The target was PurS, a subunit of phosphoribosylformylglycinamidine synthase from Bradymonadales.

Target sequence: MPRARVLIHNRKGVFDPAGKVVEGGLERLGHQVKSVKVGKVIDLHFESGTSEEILAQVEKMCRELLVNPVIEDYVVEIEE

Starting antibody Fv, numbered sequentially along each chain: VH: QVQLTESGPGLVAPSQSLSITCTVSGFSLSKDAIHWVRQPPGKGLEWLVVIFSNWEPYYNSALKSRLSISKDNSKSQVFLKMNSLQTDDTAMYYCARLDKHHYWGQGTTLTVSS VL: DIELTQSPATLSVTPGDSVSLSCRASQSVQYYLHWYQQKSHESPRLLIKYAKRLESGIPSRFSGSGSGTDFTLSINSVETEDFGMYFCQQARVFPYTFGGGTKLEIK

Computed backbone of the complex, before any changes:
């Protein structure tokens, strides 16, 4: 079963409210971190397709729905 | 095992059209994509087009107006057509499967000359 | 289109030397970068796929590193059969693009 994983994070300089909440919570618990970023992972499963076909499809899905290109960066990982 | 073989006209006059065929064996065009790549003599490689297993093509935008790709799964053949040939289209033309293990044909030479 | 810049254009070495070839992309290709060897009058031969993965049947003296925009092909102890052209190719976005190549030649 071909699989793809999309790892999505806010672009550098974009405010990350979830990251700030987690950062504050960790500080209240006594942990010292410089910063926290929170992202999304989307796992996609396909019936068939080669790695290059799946990558082309997933890149299209990212452009059309999965990723807001104004505020988010992403990486696509393909599994055989 | 897996083989790809290109066949084409060899020599063509300027302004004419190219038609070249890639014949594959050892795998199915219903499951795998085929790419066309060319290489002018003594120069680098230029990707032209892919046709995916679902028939969806993607063309190099610089050449899209002159290219078309099609296939016949039952004959295990992929067809490349290029219109309005000029002398700078002279190159070795390869078909290739560029996923999993990569396989390239031996190439077919096209010379565009008066 | 993603431009791939290879350097140096030519490497002159003696068999037994170790070398590194550079490929730089104009924008991130993540890990979707492949390395090919091409000898005179032959089709390209895949060496490294996905930046770092050695292709089956390729000698272990070849290795790849890098991600994003900066990639390196390394050949440890060059053999006489290694002389020829080396190309990088990105496979992240269409059109697929190739670098201009590095010629590895005998000194």
């Amino acid at each position: 079963m071909p699989r793809a994983r999309v790892l999505i994070h806010n672009r550098k300089g974009v405010f990350d409210p979830a990251g700030k909440v987690v950062e504050g919570g960790l500080e209240r618990l006594g942990h010292q971190v410089k910063s926290v970023k929170v992202g999304k992972v989307i796992d996609l499963h396909f019936e068939s397709g080669t790695s290059e076909e799946i990558l082309a499809q997933v890149e299209k899905m990212c452009r059309e729905l999965l990723v807001n290109p104004v505020i988010e960066d992403y990486v696509v990982e393909i599994e055989e | 095992q897996v083989q790809l073989t290109e066949s084409g006209p060899g020599l063509v006059a300027p302004s004419q059209s190219l038609s070249i065929t890639c014949t594959v064996s050892g795998f199915s065009l219903s499951k795998d994509a085929i790419h066309w790549v060319r290489q002018p003599p003594g120069k680098g490689l230029e990707w032209l087009v892919v046709i995916f297993s679902n028939w969806e093509p993607y063309y190099n935008s610089a050449l899209k107006s002159r290219l078309s790709i099609s296939k016949d799964n039952s004959k295990s053949q992929v067809f490349l057509k290029m219109n309005s040939l000029q002398t700078d289209d002279t190159a070795m033309y390869y078909c290739a499967r560029l996923d999993k293990h990569h396989y390239w044909g031996q190439g077919t030479t096209l010379t565009v000359s008066s | 289109d993603i431009e791939l810049t290879q350097s140096p254009a030519t490497l002159s070495v003696t068999p037994g030397d170790s070398v590194s070839l550079s490929c730089r992309a104009s924008q991130s290709v993540q890990y979707y970068l492949h390395w090919y060897q091409q000898k005179s009058h032959e089709s390209p031969r895949l060496l490294i796929k996905y930046a770092k993965r050695l292709e089956s049947g390729i000698p272990s003296r070849f290795s790849g590193s890098g991600s994003g925009t900066d990639f390196t092909l390394s050949i440890n102890s060059v053999e006489t059969e290694d002389f020829g052209m080396y190309f990088c190719q990105q496979a992240r976005v269409f059109p697929y693009t190739f670098g201009g190549g590095t010629k590895l030649e005998i000194k």

All structures and binding effects described here were computed, and none was measured.

The first candidate, light-chain A91G, left predicted binding about the same as in the starting design. A91, in CDR-L3, only grazed the target's L55, and glycine did likewise. The methyl group that was removed apparently contributed little, and the starting design remained the current lead.

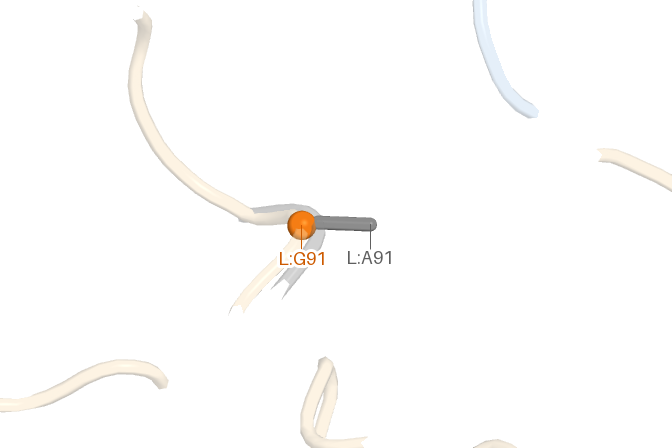
Light-chain A91G, with no target residue near enough to be drawn; close-ups show the old side chain in gray, the new one in orange and target residues in blue. Here and below, any dashes link polar atoms that lie close in one sampled model; the text follows the consensus of the predictions, so the two can differ.

Light-chain Y32F in CDR-L1 also came out level with the current lead in the prediction. The tyrosine packed against the target's L55 and I78 and hydrogen-bonded to the backbone of V76. Phenylalanine, which lacks the hydroxyl, gave up that bond but kept the packing. This suggested that the ring's fit against these hydrophobic residues mattered more than the polar tip. The mutation was not kept.

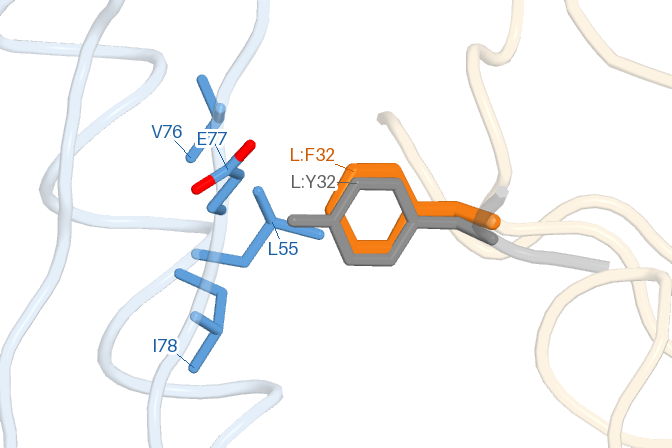
Light-chain Y32F with the target's L55, V76, E77 and I78.

Heavy-chain D99S made no appreciable difference to predicted binding and was set aside. This CDR-H3 aspartate sat at the start of a target helix, hydrogen-bonding to T50 and to the backbone of S51 and E52 and packing against the same residues. It also placed a negative charge near that of E52. Serine kept only the packing on E52, while light-chain Y50 gained a hydrogen bond to the target's S51. The new bond and the relief of charge repulsion may have offset what was lost.

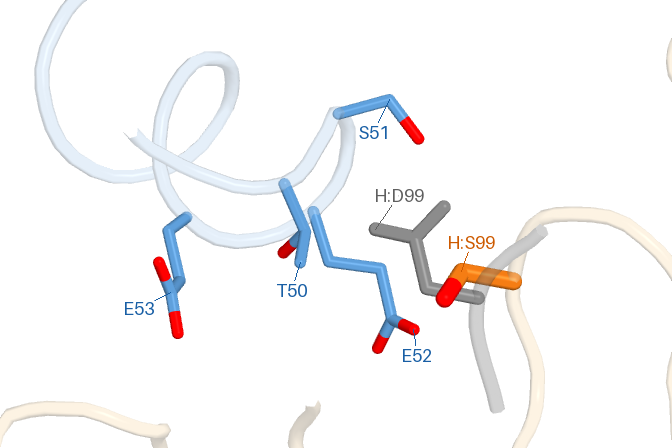
Heavy-chain D99S with the target's T50, S51, E52 and E53.

Light-chain V93L was predicted to improve binding. The valine in CDR-L3 had no consistent contact with the target, whereas the longer leucine reached the helix and packed against E59. Next to it, light-chain R92 gained a hydrogen bond to the target's Y74. Although glutamate ends in a charge, its methylene groups offer a surface for a nonpolar side chain, so the extra reach probably helped, perhaps along with the neighboring bond. This candidate became the current lead.

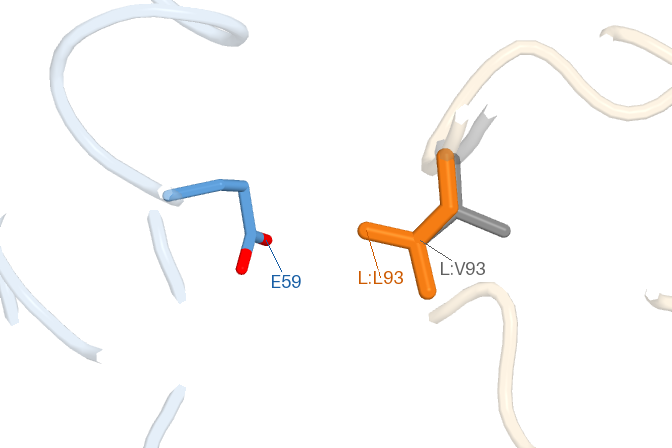
Light-chain V93L with the target's E59.

With heavy-chain S53K, the design fell behind the current lead in the prediction. S53, in CDR-H2, hydrogen-bonded to the target's E53 through both its backbone and its side chain. Lysine might seem a natural partner for a glutamate, but it formed no salt bridge and only brushed the target's S48 and E53. Heavy-chain F52 also lost its packing on the target's A56, and heavy-chain D99 its bond to the backbone of the target's E52. The site seemed to need a short polar group in the right place more than an opposite charge.

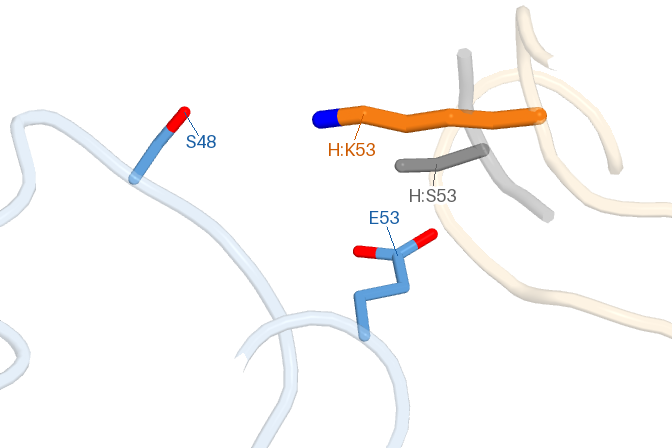
Heavy-chain S53K with the target's S48 and E53.

Light-chain R92F was predicted neither to improve nor to impair binding. The CDR-L3 arginine formed a salt bridge with the target's E59 and a hydrogen bond to Y74. Phenylalanine replaced these with packing against the target's L55 and E59. Polar and nonpolar contacts appeared to be a roughly even trade here, and the current lead kept its arginine.

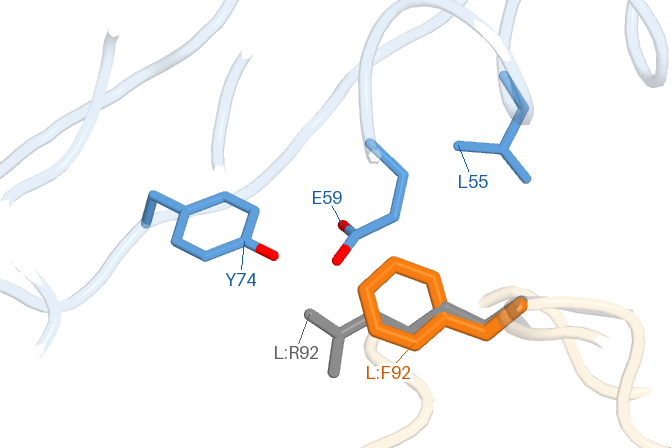
Light-chain R92F with the target's L55, E59 and Y74.

Heavy-chain D32T, in CDR-H1, came out behind in the prediction. The aspartate made only glancing contact with the target's T50 and E53, and threonine made no steady contact at all. The clearer change was at heavy-chain D99, which lost its hydrogen bonds to the target's T50 and S51 backbone, along with its packing on S51. D32 may have helped position the neighboring loop. That explanation was incomplete, since D99S had shed those contacts without a predicted penalty.

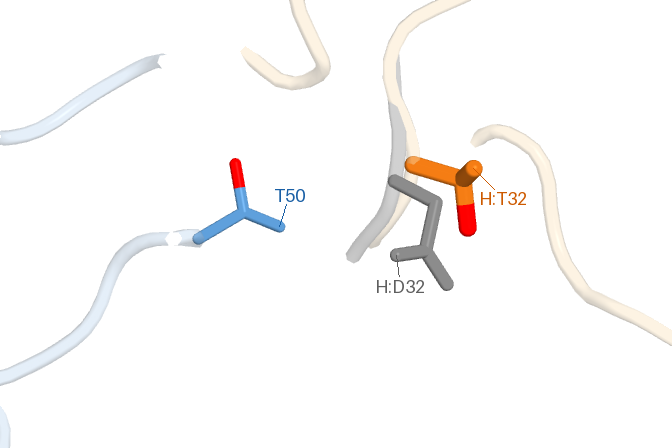
Heavy-chain D32T with the target's T50.

Heavy-chain D99Y was predicted to impair binding. In the current lead, the aspartate lay near the negative charges of the target's E52 and E80. Tyrosine removed that repulsion and packed against the target's T50 and E80, but made none of the aspartate's hydrogen bonds. Light-chain Y50 gained a bond to the target's S51, and light-chain Y96 lost its bond to the target's E52. Because the small serine had been tolerated here, the bulk of the ring was a likelier cause than the loss of the acid.

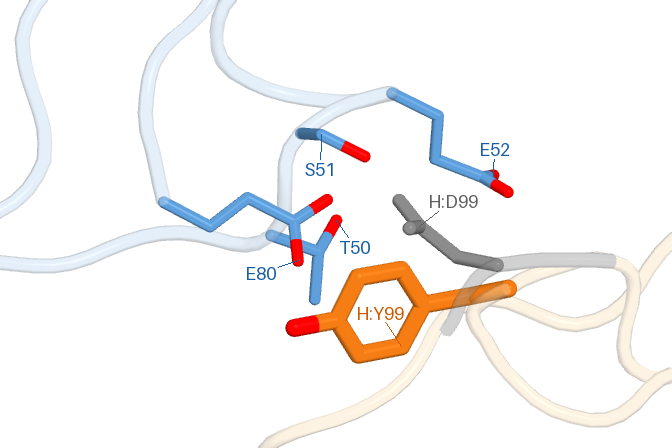
Heavy-chain D99Y with the target's T50, S51, E52 and E80.

The prediction for light-chain Y96K was essentially unchanged from the current lead, and the mutation was not adopted. Y96, in CDR-L3, hydrogen-bonded to the target's E52, while the lysine found no stable partner despite its complementary charge. Either that bond was dispensable, or a general attraction to this acidic surface made up for it.

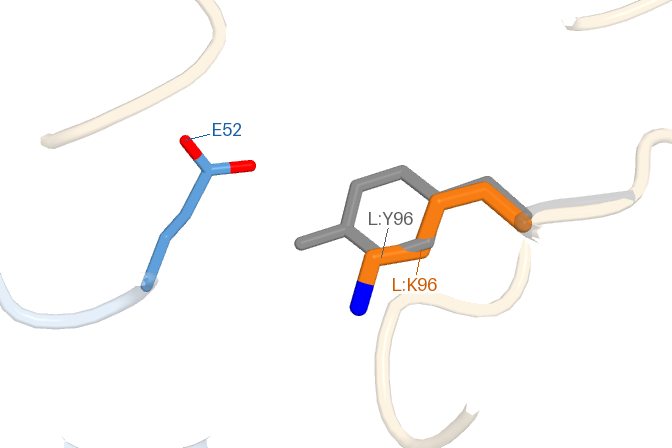
Light-chain Y96K with the target's E52.

Heavy-chain A33D came out far behind in the prediction. The CDR-H1 alanine sat in light contact with the target's E52 and E53. The mutant could not be placed on the target with confidence, so its contacts could not be read. A plausible cause was that aspartate pushed a larger, negatively charged group toward both glutamates.

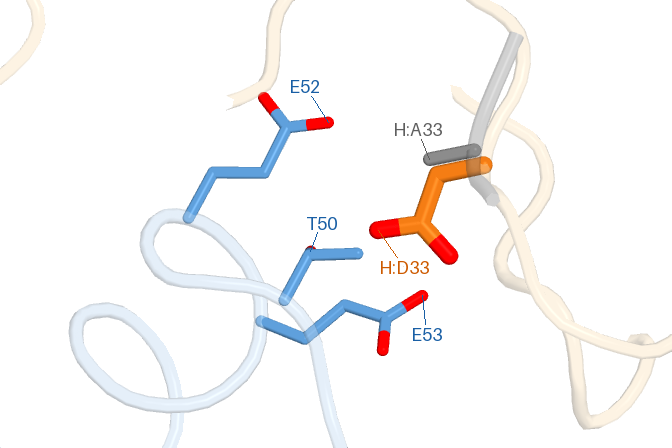
Heavy-chain A33D, overlaid on the pose of the current lead, with the target's T50, E52 and E53.

Predicted binding was impaired by heavy-chain F52H. The CDR-H2 phenylalanine lay along the target helix, packing against E52, E53 and A56. Histidine kept the packing on E53 and formed a hydrogen bond to E52. At the same time, heavy-chain D99 stopped packing on the target's E52, and light-chain Y96 lost its bond to that residue. The polar ring may have disturbed the arrangement around this glutamate, and its new bond did not appear to compensate.

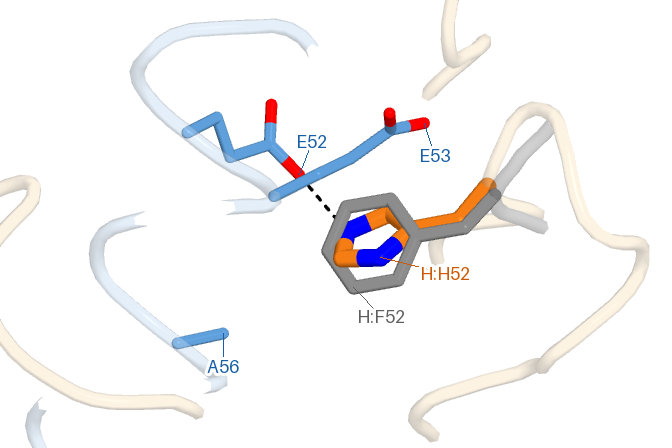
Heavy-chain F52H with the target's E52, E53 and A56.

Heavy-chain D32N finished behind the current lead in the prediction. Like threonine, asparagine lost the faint contact with the target's T50 and E53, and heavy-chain D99 again lost its hold on the target's T50 and S51. Asparagine has nearly the shape of aspartate, so the result pointed to the carboxylate itself, possibly in an indirect role in organizing the loops.

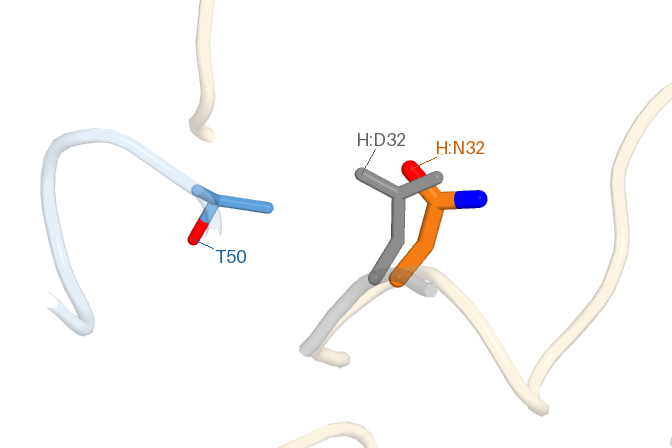
Heavy-chain D32N with the target's T50.

Heavy-chain F52L came out ahead in the prediction and became the current lead, with light-chain V93L retained. Where phenylalanine had packed against the target's E52, E53 and A56, leucine packed only against E53. Heavy-chain D99 also lost its hydrogen bond to the target's T50. The contacts alone did not explain the gain. Taken with the histidine result, it suggested that a nonpolar side chain less bulky than phenylalanine sat more comfortably against the helix.

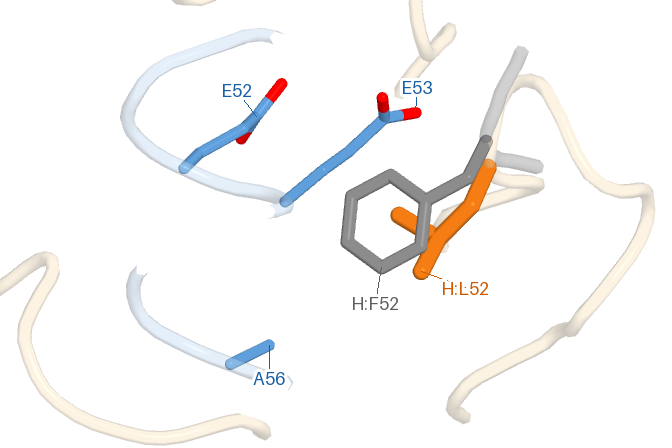
Heavy-chain F52L with the target's E52, E53 and A56.

Heavy-chain S53I was predicted to impair binding severely. Isoleucine kept the backbone hydrogen bond to the target's E53 but replaced serine's side-chain bond with packing. Heavy-chain D99 also lost its packing on the target's S51. A branched hydrocarbon probably crowded the glutamate and deprived it of a polar partner. As with lysine, a larger residue failed to reproduce the bond made by the serine hydroxyl.

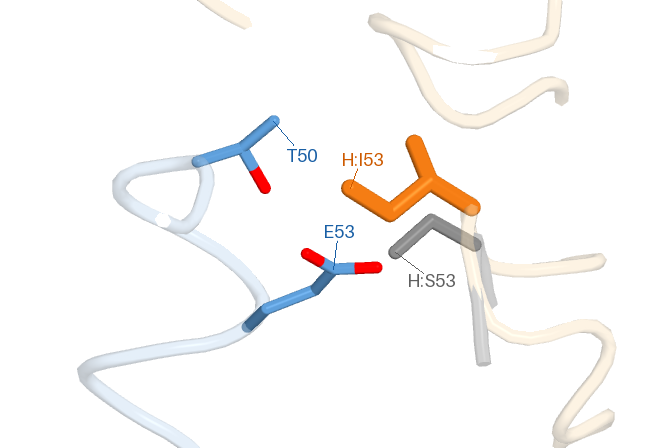
Heavy-chain S53I with the target's T50 and E53.

Light-chain Y32N fell far behind the current lead in the prediction. Asparagine barely reached the target's L55, and the tyrosine's packing on L55 and I78 and its bond to the V76 backbone were gone. The adjacent light-chain Y31 also lost its packing on the target's E77 and its bond to the I78 backbone. Heavy-chain D99 regained a bond to the target's T50, evidently too little to compensate. Since phenylalanine had been tolerated, the ring seemed to be the important feature, covering the hydrophobic patch and perhaps holding CDR-L1 against the target's strand.

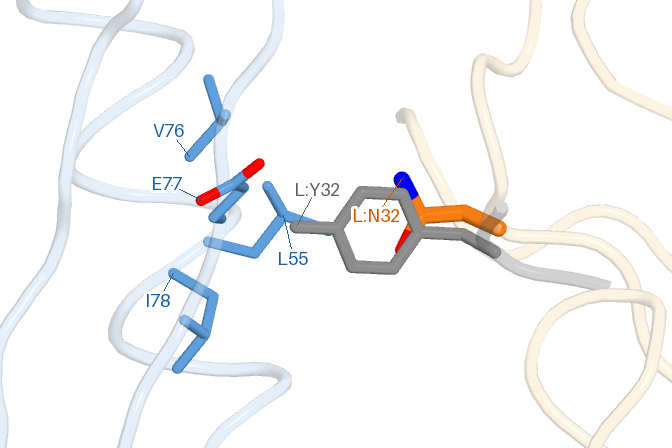
Light-chain Y32N with the target's L55, V76, E77 and I78.

The best design overall was heavy-chain F52L + light-chain V93L. It came out far ahead of the starting design in the prediction, although its modelled interface was only moderately confident.

Final sequence: VH: QVQLTESGPGLVAPSQSLSITCTVSGFSLSKDAIHWVRQPPGKGLEWLVVILSNWEPYYNSALKSRLSISKDNSKSQVFLKMNSLQTDDTAMYYCARLDKHHYWGQGTTLTVSS VL: DIELTQSPATLSVTPGDSVSLSCRASQSVQYYLHWYQQKSHESPRLLIKYAKRLESGIPSRFSGSGSGTDFTLSINSVETEDFGMYFCQQARLFPYTFGGGTKLEIK

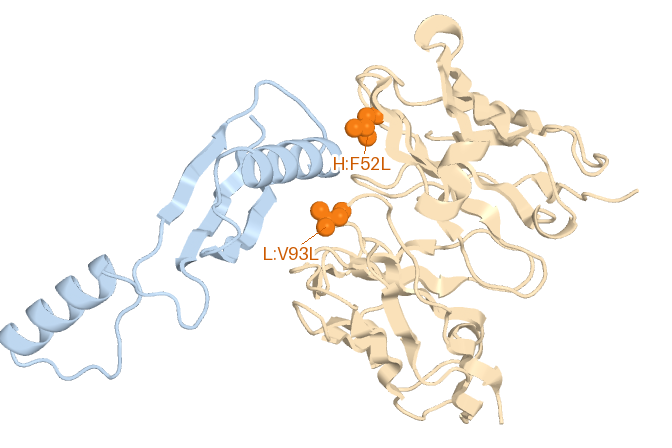
The whole final complex, with the target in pale blue, the antibody in pale orange and the side chains that differ from the start as orange spheres.

The predictions favored a binder that engaged both the target's acidic helix, from S51 to E59, and its strand from Y74 to I78. Along the strand, light-chain Q30, Y31 and Y32 hydrogen-bonded to the target backbone, and the target's L55 and I78 were best covered by an aromatic ring at light-chain position 32, with or without a hydroxyl. On the helix, heavy-chain H35 and light-chain Y96 bonded to the target's E52, though Y96 was replaceable. The target's E53 was best met by a small hydrogen-bonding serine at heavy-chain position 53 and a leucine at position 52. Near the target's E59, the predictions favored leucine over valine at light-chain position 93 and accepted either arginine or phenylalanine at position 92. They also favored keeping heavy-chain D32 and a small polar residue at heavy-chain position 99.

The changes to avoid, according to the predictions, were an acid at heavy-chain position 33, bulky side chains at heavy-chain positions 53 and 99, histidine at heavy-chain position 52, and a short polar residue in place of the light-chain Y32 ring. Despite the many glutamates on this surface, neither lysine substitution improved predicted binding, while both gains came from leucines packing against glutamate side chains.